# Reviewing a nanobody against a sigma factor 54 core-binding domain protein

The target is an RNA polymerase sigma factor 54 core-binding domain-containing protein from Rhizobacter sp. Root404, possibly represented here by a single domain.

Target sequence: MHAHLRAQAERLPLPEAERTLVGTIIDALDDDGYFRQDLADVAARAGLDLERDYFELNTALRLVQSLQPAGVGARTLAESALLQMRRRVRGAAARRASPGSTRDPR

Starting nanobody: QVQLVESGGGLVQAGGSLRLSCAASRRTFILLGMAWFRQAPGKEREFVAKIDRFEGTTTYGDSVKGRFTISRDNAEYLVYLQMDSLKPEDTAVYYCAADVSLDDSTDPDDFDYWGQGTQVTVSS

Modelled complex:
Amino acid sequence: MHAHLRAQAERLPLPEAERTLVGTIIDALDDDGYFRQDLADVAARAGLDLERDYFELNTALRLVQSLQPAGVGARTLAESALLQMRRRVRGAAARRASPGSTRDPR
Amino acid sequence: QVQLVESGGGLVQAGGSLRLSCAASRRTFILLGMAWFRQAPGKEREFVAKIDRFEGTTTYGDSVKGRFTISRDNAEYLVYLQMDSLKPEDTAVYYCAADVSLDDSTDPDDFDYWGQGTQVTVSS
Repeated sequence: MHAHLRAQAERLPLPEAERTLVGTIIDALDDDGYFRQDLADVAARAGLDLERDYFELNTALRLVQSLQPAGVGARTLAESALLQMRRRVRGAAARRASPGSTRDPR
Repeated sequence: QVQLVESGGGLVQAGGSLRLSCAASRRTFILLGMAWFRQAPGKEREFVAKIDRFEGTTTYGDSVKGRFTISRDNAEYLVYLQMDSLKPEDTAVYYCAADVSLDDSTDPDDFDYWGQGTQVTVSS
């Protein structure tokens, strides 16, 4: 799980600070891919403060939740189900929109 | 605490052009999908254009395809909407919106952050 997520994050054009933070979030996931740790504790390990840096921390978590497999980085089973459902709807729409499965239609 | 601030609205004659700008207050802007919506009086908010995070793909509403162009400047934390061949029916308040992780959504309920809006008025 963790190595697969790190490989995906490595392919993204992230600035250095965001790359470090995304890596910290990935490392905090349990073996099933859930984010069960306290975000304040994760912030402290990254040298950040939750009150000051909440937006950056939450944005990094949501970026991890956008990775494969659908539902990864969820805090709860319910959140995992919502993330998976959104991914299925998007995938179906993309197939109908273009045979090339591109985000840049003519 | 992302703040989105629109500018560039105003009064223009039909057939004219305007360029709207949206400034973001945080450097994590590059992680955000950015969109423009518009709302005419008494109508629901309508999707105009979206550009995905990073150097992402663009999506346009049917009513503006070929006339409007969305772009982003990630170094300056700016999103632009170039509006050409303007029509009176383009008259609305234009809103900049941002979302962290939803790639193909054009539903306003899926966007987390909103600007205060800028008025565009197209006279006949």

The site is mostly helical. It includes a nonpolar loop at target L12 to P15 with E18 nearby, a stretch from R52 to L67, and the arginines R86, R87 and R90. Numbering is sequential along each chain, not by an antibody scheme, and every mutation is in the binder.

All structures and binding effects are computed, and none has been tested experimentally. Each mutant is compared with the working design, initially the starting nanobody.

## R53K + Y113R

R53 in CDR2 hydrogen-bonds to target S66, and Y113 in CDR3 rests against target F55. The pair is predicted to be harmful and is dropped. The mutant has no reliable placement, so neither mutation can be singled out.

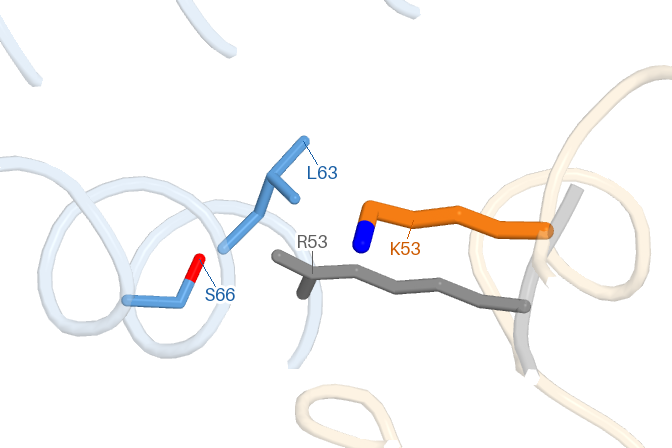
R53K near target L63 and S66, with the old side chain gray, the new one orange and target residues blue. Throughout, dashed lines are the polar contacts of just the one model drawn; the discussion ignores those that don't recur across predictions.

## F54M + T57Q

In CDR2, F54 lies against target L12, P13 and L14, while T57 has no steady contact. These mutations are computed to be unfavorable and are not kept. The binding mode becomes uncertain; flexible methionine may cover the nonpolar loop less well than a ring does.

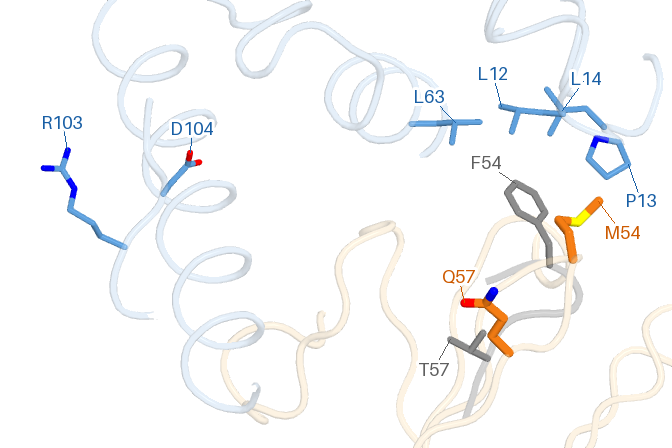
F54M + T57Q, with target residues including L12, P13, L14 and L63.

## T28S + V100P

T28 in CDR1 contacts target F55 and E56, and V100 in CDR3 contacts target T59 and R62. The combination is predicted to be helpful and becomes the working design.

S28 retains target F55, and P100 keeps both of valine's partners. Binder R26 gains a hydrogen bond to the target R52 backbone and binder L102 reaches target L12, although binder R53 loses its bond to target S66. Proline may stiffen CDR3 in a suitable shape, but its effect is not isolated.

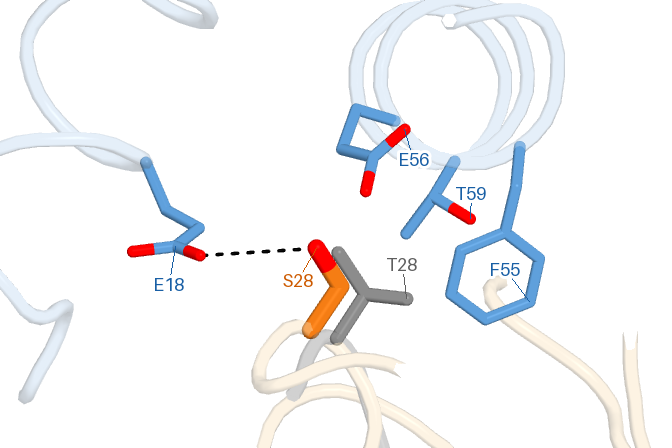
T28S beside target E18, F55, E56 and T59.

## R26Y + L102F + S105M + D110A

R26 in CDR1 contacts target R52 and F55 and forms a salt bridge with E56. In CDR3, L102 meets target L12 and S66, S105 grazes target R90, and D110 pairs with target R86 and R90. The set is computed to be strongly unfavorable and is discarded. No dependable complex emerges, plausibly because salt bridges are removed at both ends of the site.

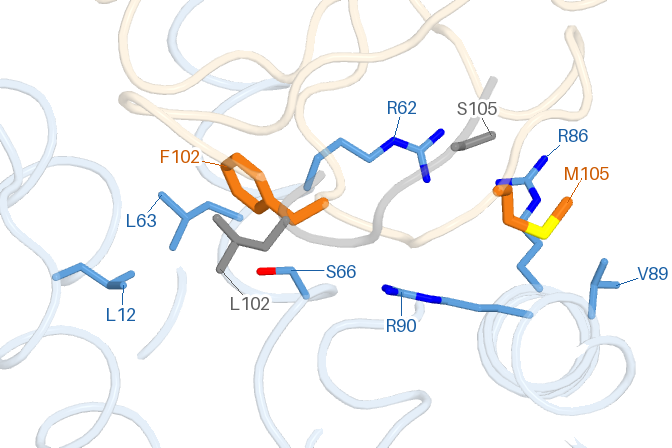
L102F and S105M with target residues including L12, S66, R86 and R90.

## S28G + D103E

S28 sits against target F55, while D103 in CDR3 forms salt bridges with target R87 and R90. This mutant is predicted to be harmful, so the working design stands.

G28 only brushes the target. E103 still touches target R90 but makes neither salt bridge, and neighboring binder L102 loses its contact with target L12 and its backbone bond to S66. Side-chain length may matter alongside charge at 103, though glycine could also loosen CDR1.

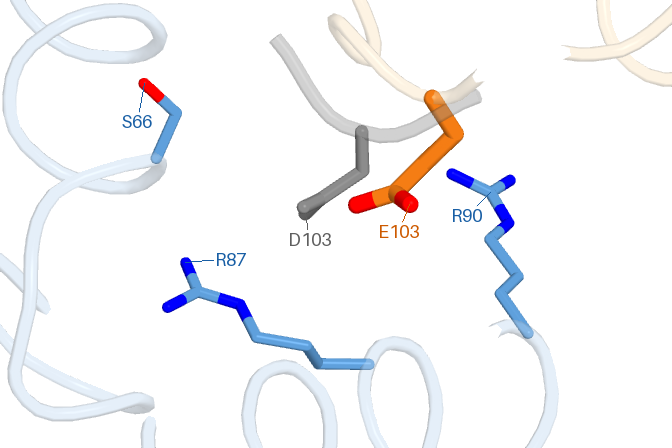
D103E near target S66, R87 and R90.

## R27K + L31H

In CDR1, R27 forms a salt bridge with target E18, and L31 contacts target E18 and T59. The pair is computed to be favorable and is carried forward.

K27 has no steady partner, and H31 just reaches target P15. Meanwhile binder R53 takes over the salt bridge to target E18, and binder F29 meets target F55. The benefit may come from this rearrangement more than from the new side chains' own contacts.

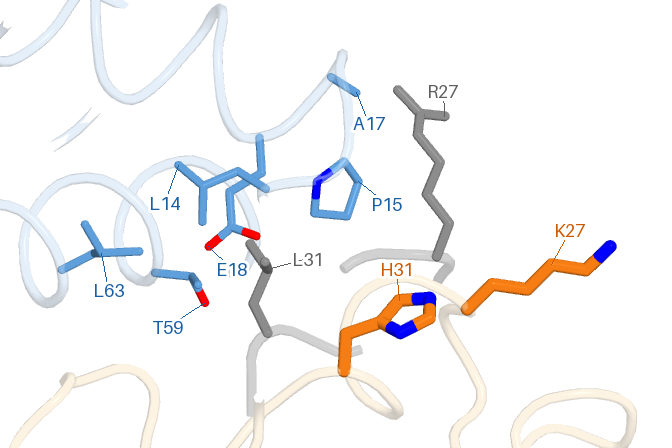
R27K + L31H with target residues including P15, E18 and T59.

## F29Y + P100I + D110H + D112S

F29 touches target F55, and P100 touches target T59 and R62. D110 pairs with target R86 and R90, while D112, also in CDR3, pairs with target R62 and hydrogen-bonds to N58. Together the mutations are predicted to be very harmful and are dropped. The mutant cannot be placed reliably, and removing two acids that face arginines is a likely contributor.

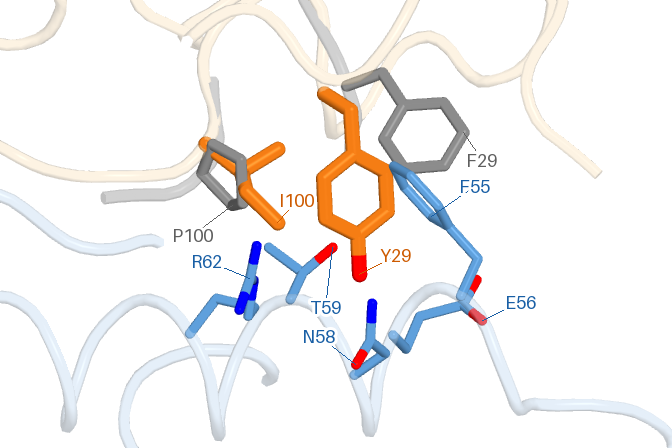
P100I and F29Y near target F55, E56, N58, T59 and R62.

## F29V + D104W

F29 rests on target F55, and D104 in CDR3 skims target R90. The pair is predicted to be harmless but offers no gain and is not adopted. V29 keeps the contact with target F55, and W104 lies against target A93 and A94. Extra contact at this edge apparently adds little, unless the mutations offset each other.

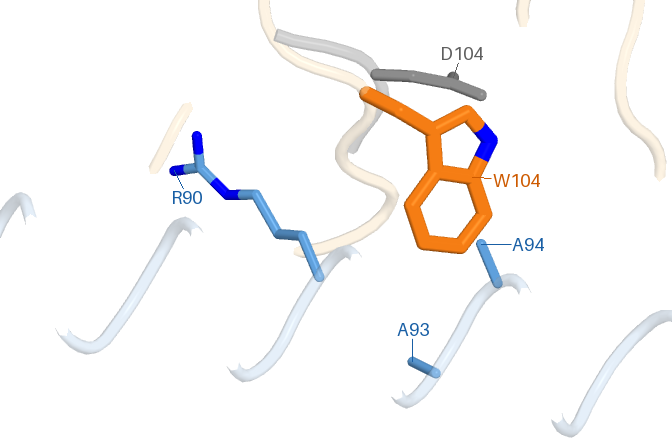
D104W beside target R90, A93 and A94.

## P100V + L102Y

P100 contacts target T59 and R62. L102 nestles among target L12, L63 and S66, with its backbone hydrogen-bonded to S66. The result is computed to be strongly unfavorable, and both residues stay. No trustworthy binding mode is found. Because valine is accommodated in the starting design, suspicion falls on tyrosine, which may be too bulky here.

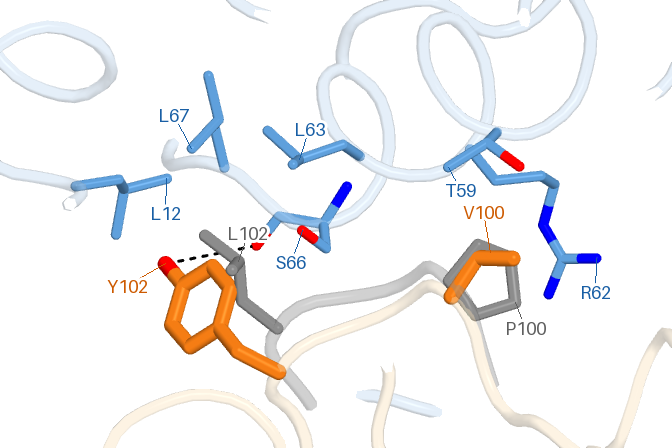
P100V + L102Y with target residues including L12, T59, R62 and S66.

## R26E + P100T + D103S + D112E

R26 bonds to target R52 and E56, and P100 meets target T59 and R62. D103 pairs with target R87 and R90, and D112 engages target N58 and R62. This set is predicted to be very harmful and is set aside. The complex is left ill-defined, but an acid facing target E56 and the loss of one facing the arginines probably spoil the charge match.

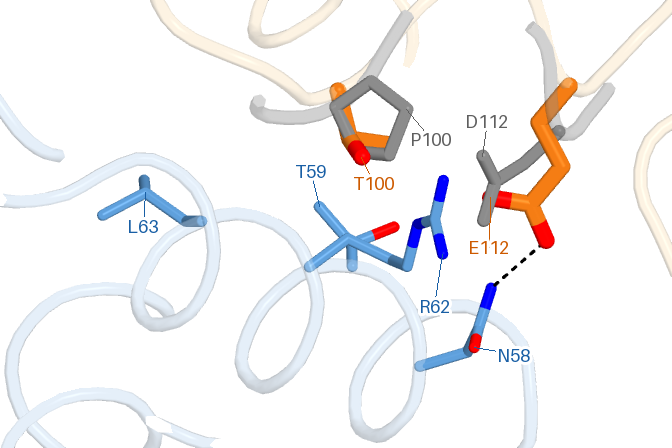
P100T and D112E near target N58, T59, R62 and L63.

## S28T + D104K + S105G + D109E

S28 lightly touches target E56. In CDR3, D104 grazes target R90, S105 rests against it, and D109 brushes target R86. The combination is computed to be favorable and becomes the working design.

T28 now contacts target F55, K104 has no steady partner, and G105 and E109 only skim target R90 and R86, respectively. Threonine's methyl group may help in this setting, but an earlier gain included the reverse mutation, and the contacts do not clearly explain the result.

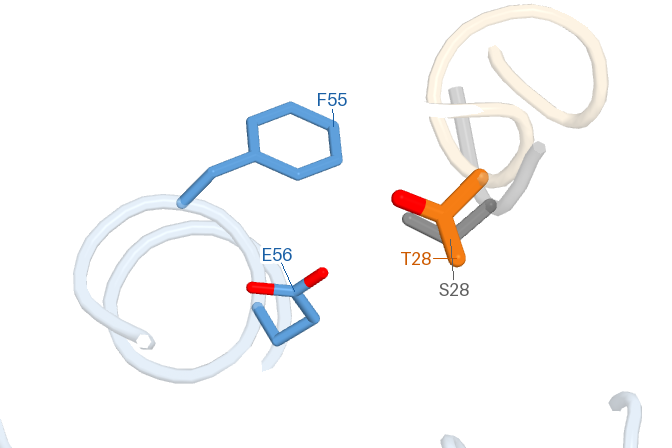
S28T beside target F55 and E56.

## K27R + I30D

Neither K27 nor I30 in CDR1 holds a steady target contact. The pair is predicted to be neutral and is not kept. The new side chains also stay clear of the target, which fits the outcome, although binder T28 loses target F55 and binder L102 loses target L63.

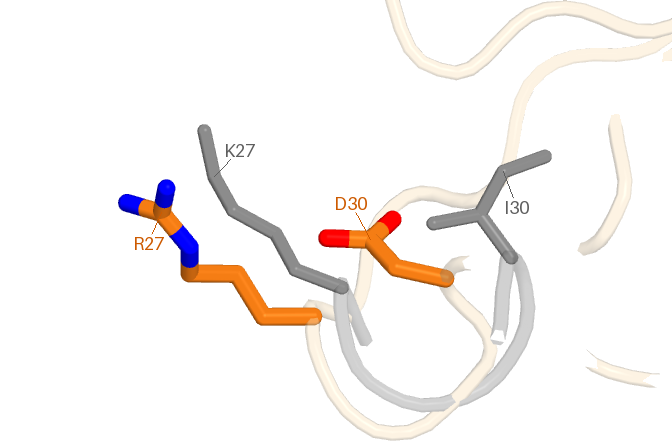
K27R + I30D, with no target residue close enough to be drawn.

## T28R + Y113H

T28 and Y113 both lie against target F55, and Y113 also hydrogen-bonds to target N58 and T59, including the T59 backbone. These mutations are computed to be unfavorable and are dropped. R28 gains a salt bridge with target E56, while H113 keeps only target F55. The lost hydrogen bonds may outweigh the new charge pair.

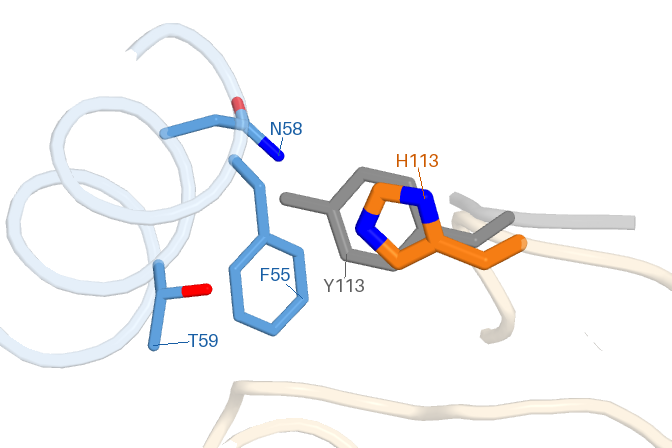
Y113H near target F55, N58 and T59.

## L32F + Y113F

L32 in CDR1 contacts target F55, as does Y113, with its hydrogen bonds to target N58 and T59. The mutant is predicted to be very harmful, leaving the working design unchanged.

F32 touches target F55 and T59, and F113 retains target F55 without the hydrogen bonds. Together with the histidine result, this suggests that the tyrosine hydroxyl matters, though extra bulk at 32 may share the cost.

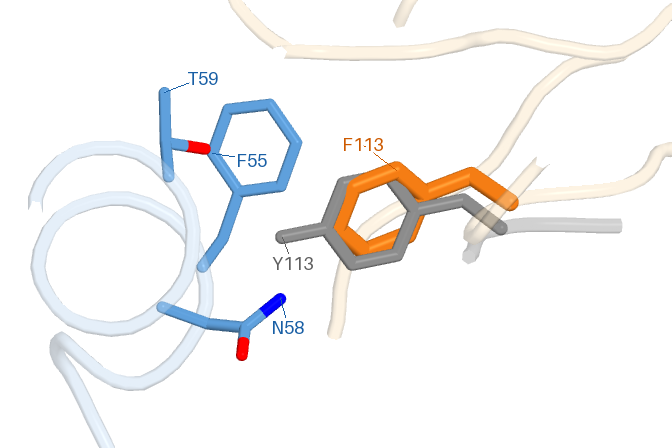
Y113F near target F55, N58 and T59.

## I30D + H31L

I30 has no steady partner, while H31 rests on target P15. This pair is predicted to be helpful and is carried forward.

D30 takes over the contact with target P15, and L31 makes no lasting one. Binder R26 adds a salt bridge to target D53, binder T28 hydrogen-bonds to target E56, and framework Q3 replaces binder T28 and F29 against target F55. Since I30D brings no gain alongside K27R, the benefit probably depends on how CDR1 settles as a whole.

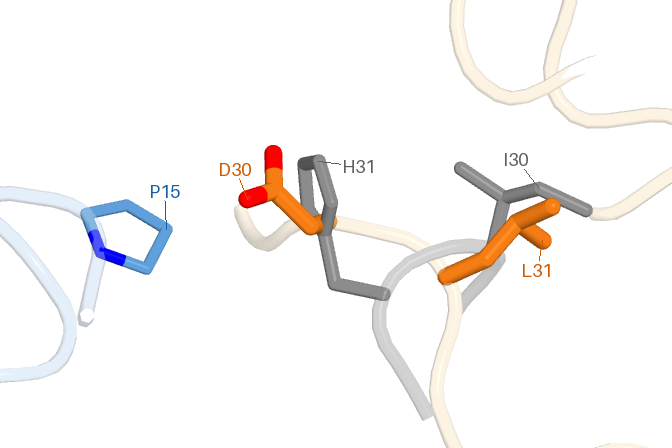
I30D + H31L near target P15, with the old binder laid onto the new pose.

## D30I + L102S

D30 contacts target P15, and L102 lies against target L12 and S66, bonding to S66 through its backbone. The pair is computed to be strongly unfavorable and is discarded.

I30 touches target P15 and E18, but S102 loses its hold, and the binder shifts, giving up the newly gained bonds to target D53 and E56. Serine is probably too small and polar to replace leucine.

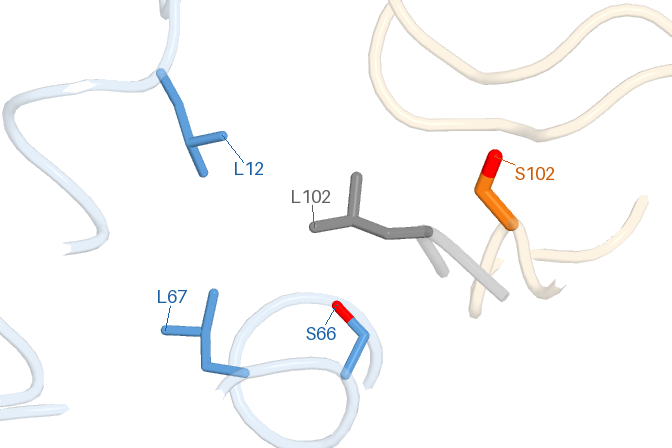
L102S beside target L12, S66 and L67.

## R53E + D110P

R53 forms a salt bridge with target E18, and D110 does so with target R86 and R90. These mutations are predicted to be very harmful and are not adopted. The mutant's placement is uncertain. Glutamate likely repels target E18, while proline removes a matching charge and may distort CDR3.

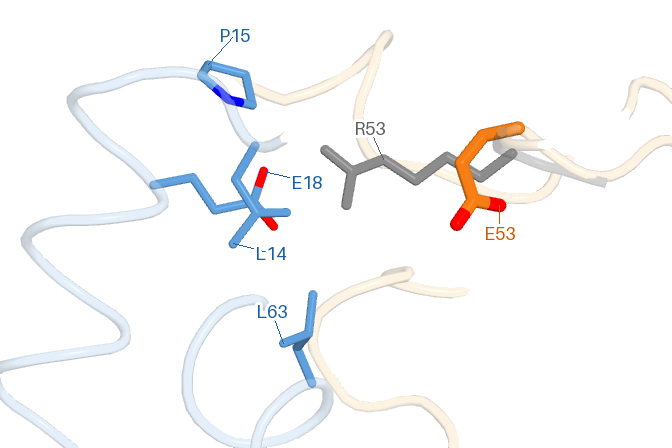
R53E near target L14, P15, E18 and L63, with the mutant laid onto the earlier design's pose.

## The final design and what the target favors

The best design overall is the one reached with I30D + H31L. It differs from the start by R27K + I30D + V100P + D104K + S105G + D109E, with positions 28 and 31 back at their original residues. It is predicted to be far more favorable than the start, and its interface is modeled with confidence.

Final sequence: QVQLVESGGGLVQAGGSLRLSCAASRKTFDLLGMAWFRQAPGKEREFVAKIDRFEGTTTYGDSVKGRFTISRDNAEYLVYLQMDSLKPEDTAVYYCAADPSLDKGTDPEDFDYWGQGTQVTVSS

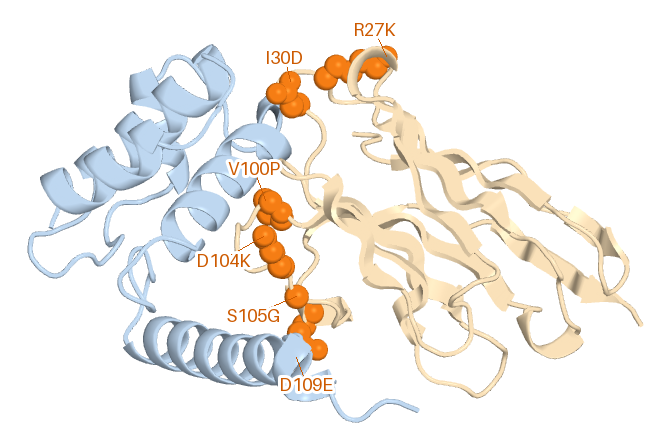
The final complex, with the target pale blue, the binder pale orange and side chains that differ from the start as orange spheres.

Because the mutations come in groups, preferences at single positions are inferences. The predictions favor an acidic CDR3 facing the target's arginines: binder D103, D107, E109 and D110 at target R86, R87 and R90, and binder D112 at target R62. The target's acids call for the opposite charge, with binder R26 at target D53 and E56 and binder R53 at target E18.

For packing, they favor binder F54 on the nonpolar loop, a compact P100 against target T59 and R62, and a medium-sized nonpolar L102 at target L12 and S66. Binder Y113 supplies both a ring for target F55 and hydrogen bonds for target N58 and T59.

Binder positions 27, 30, 31 and 104 appear more open to change. The predictions argue against removing or reversing the paired charges at 26, 53, 103, 110 and 112, lengthening D103, putting an aromatic or small polar residue at 102, and giving up the hydroxyl of Y113.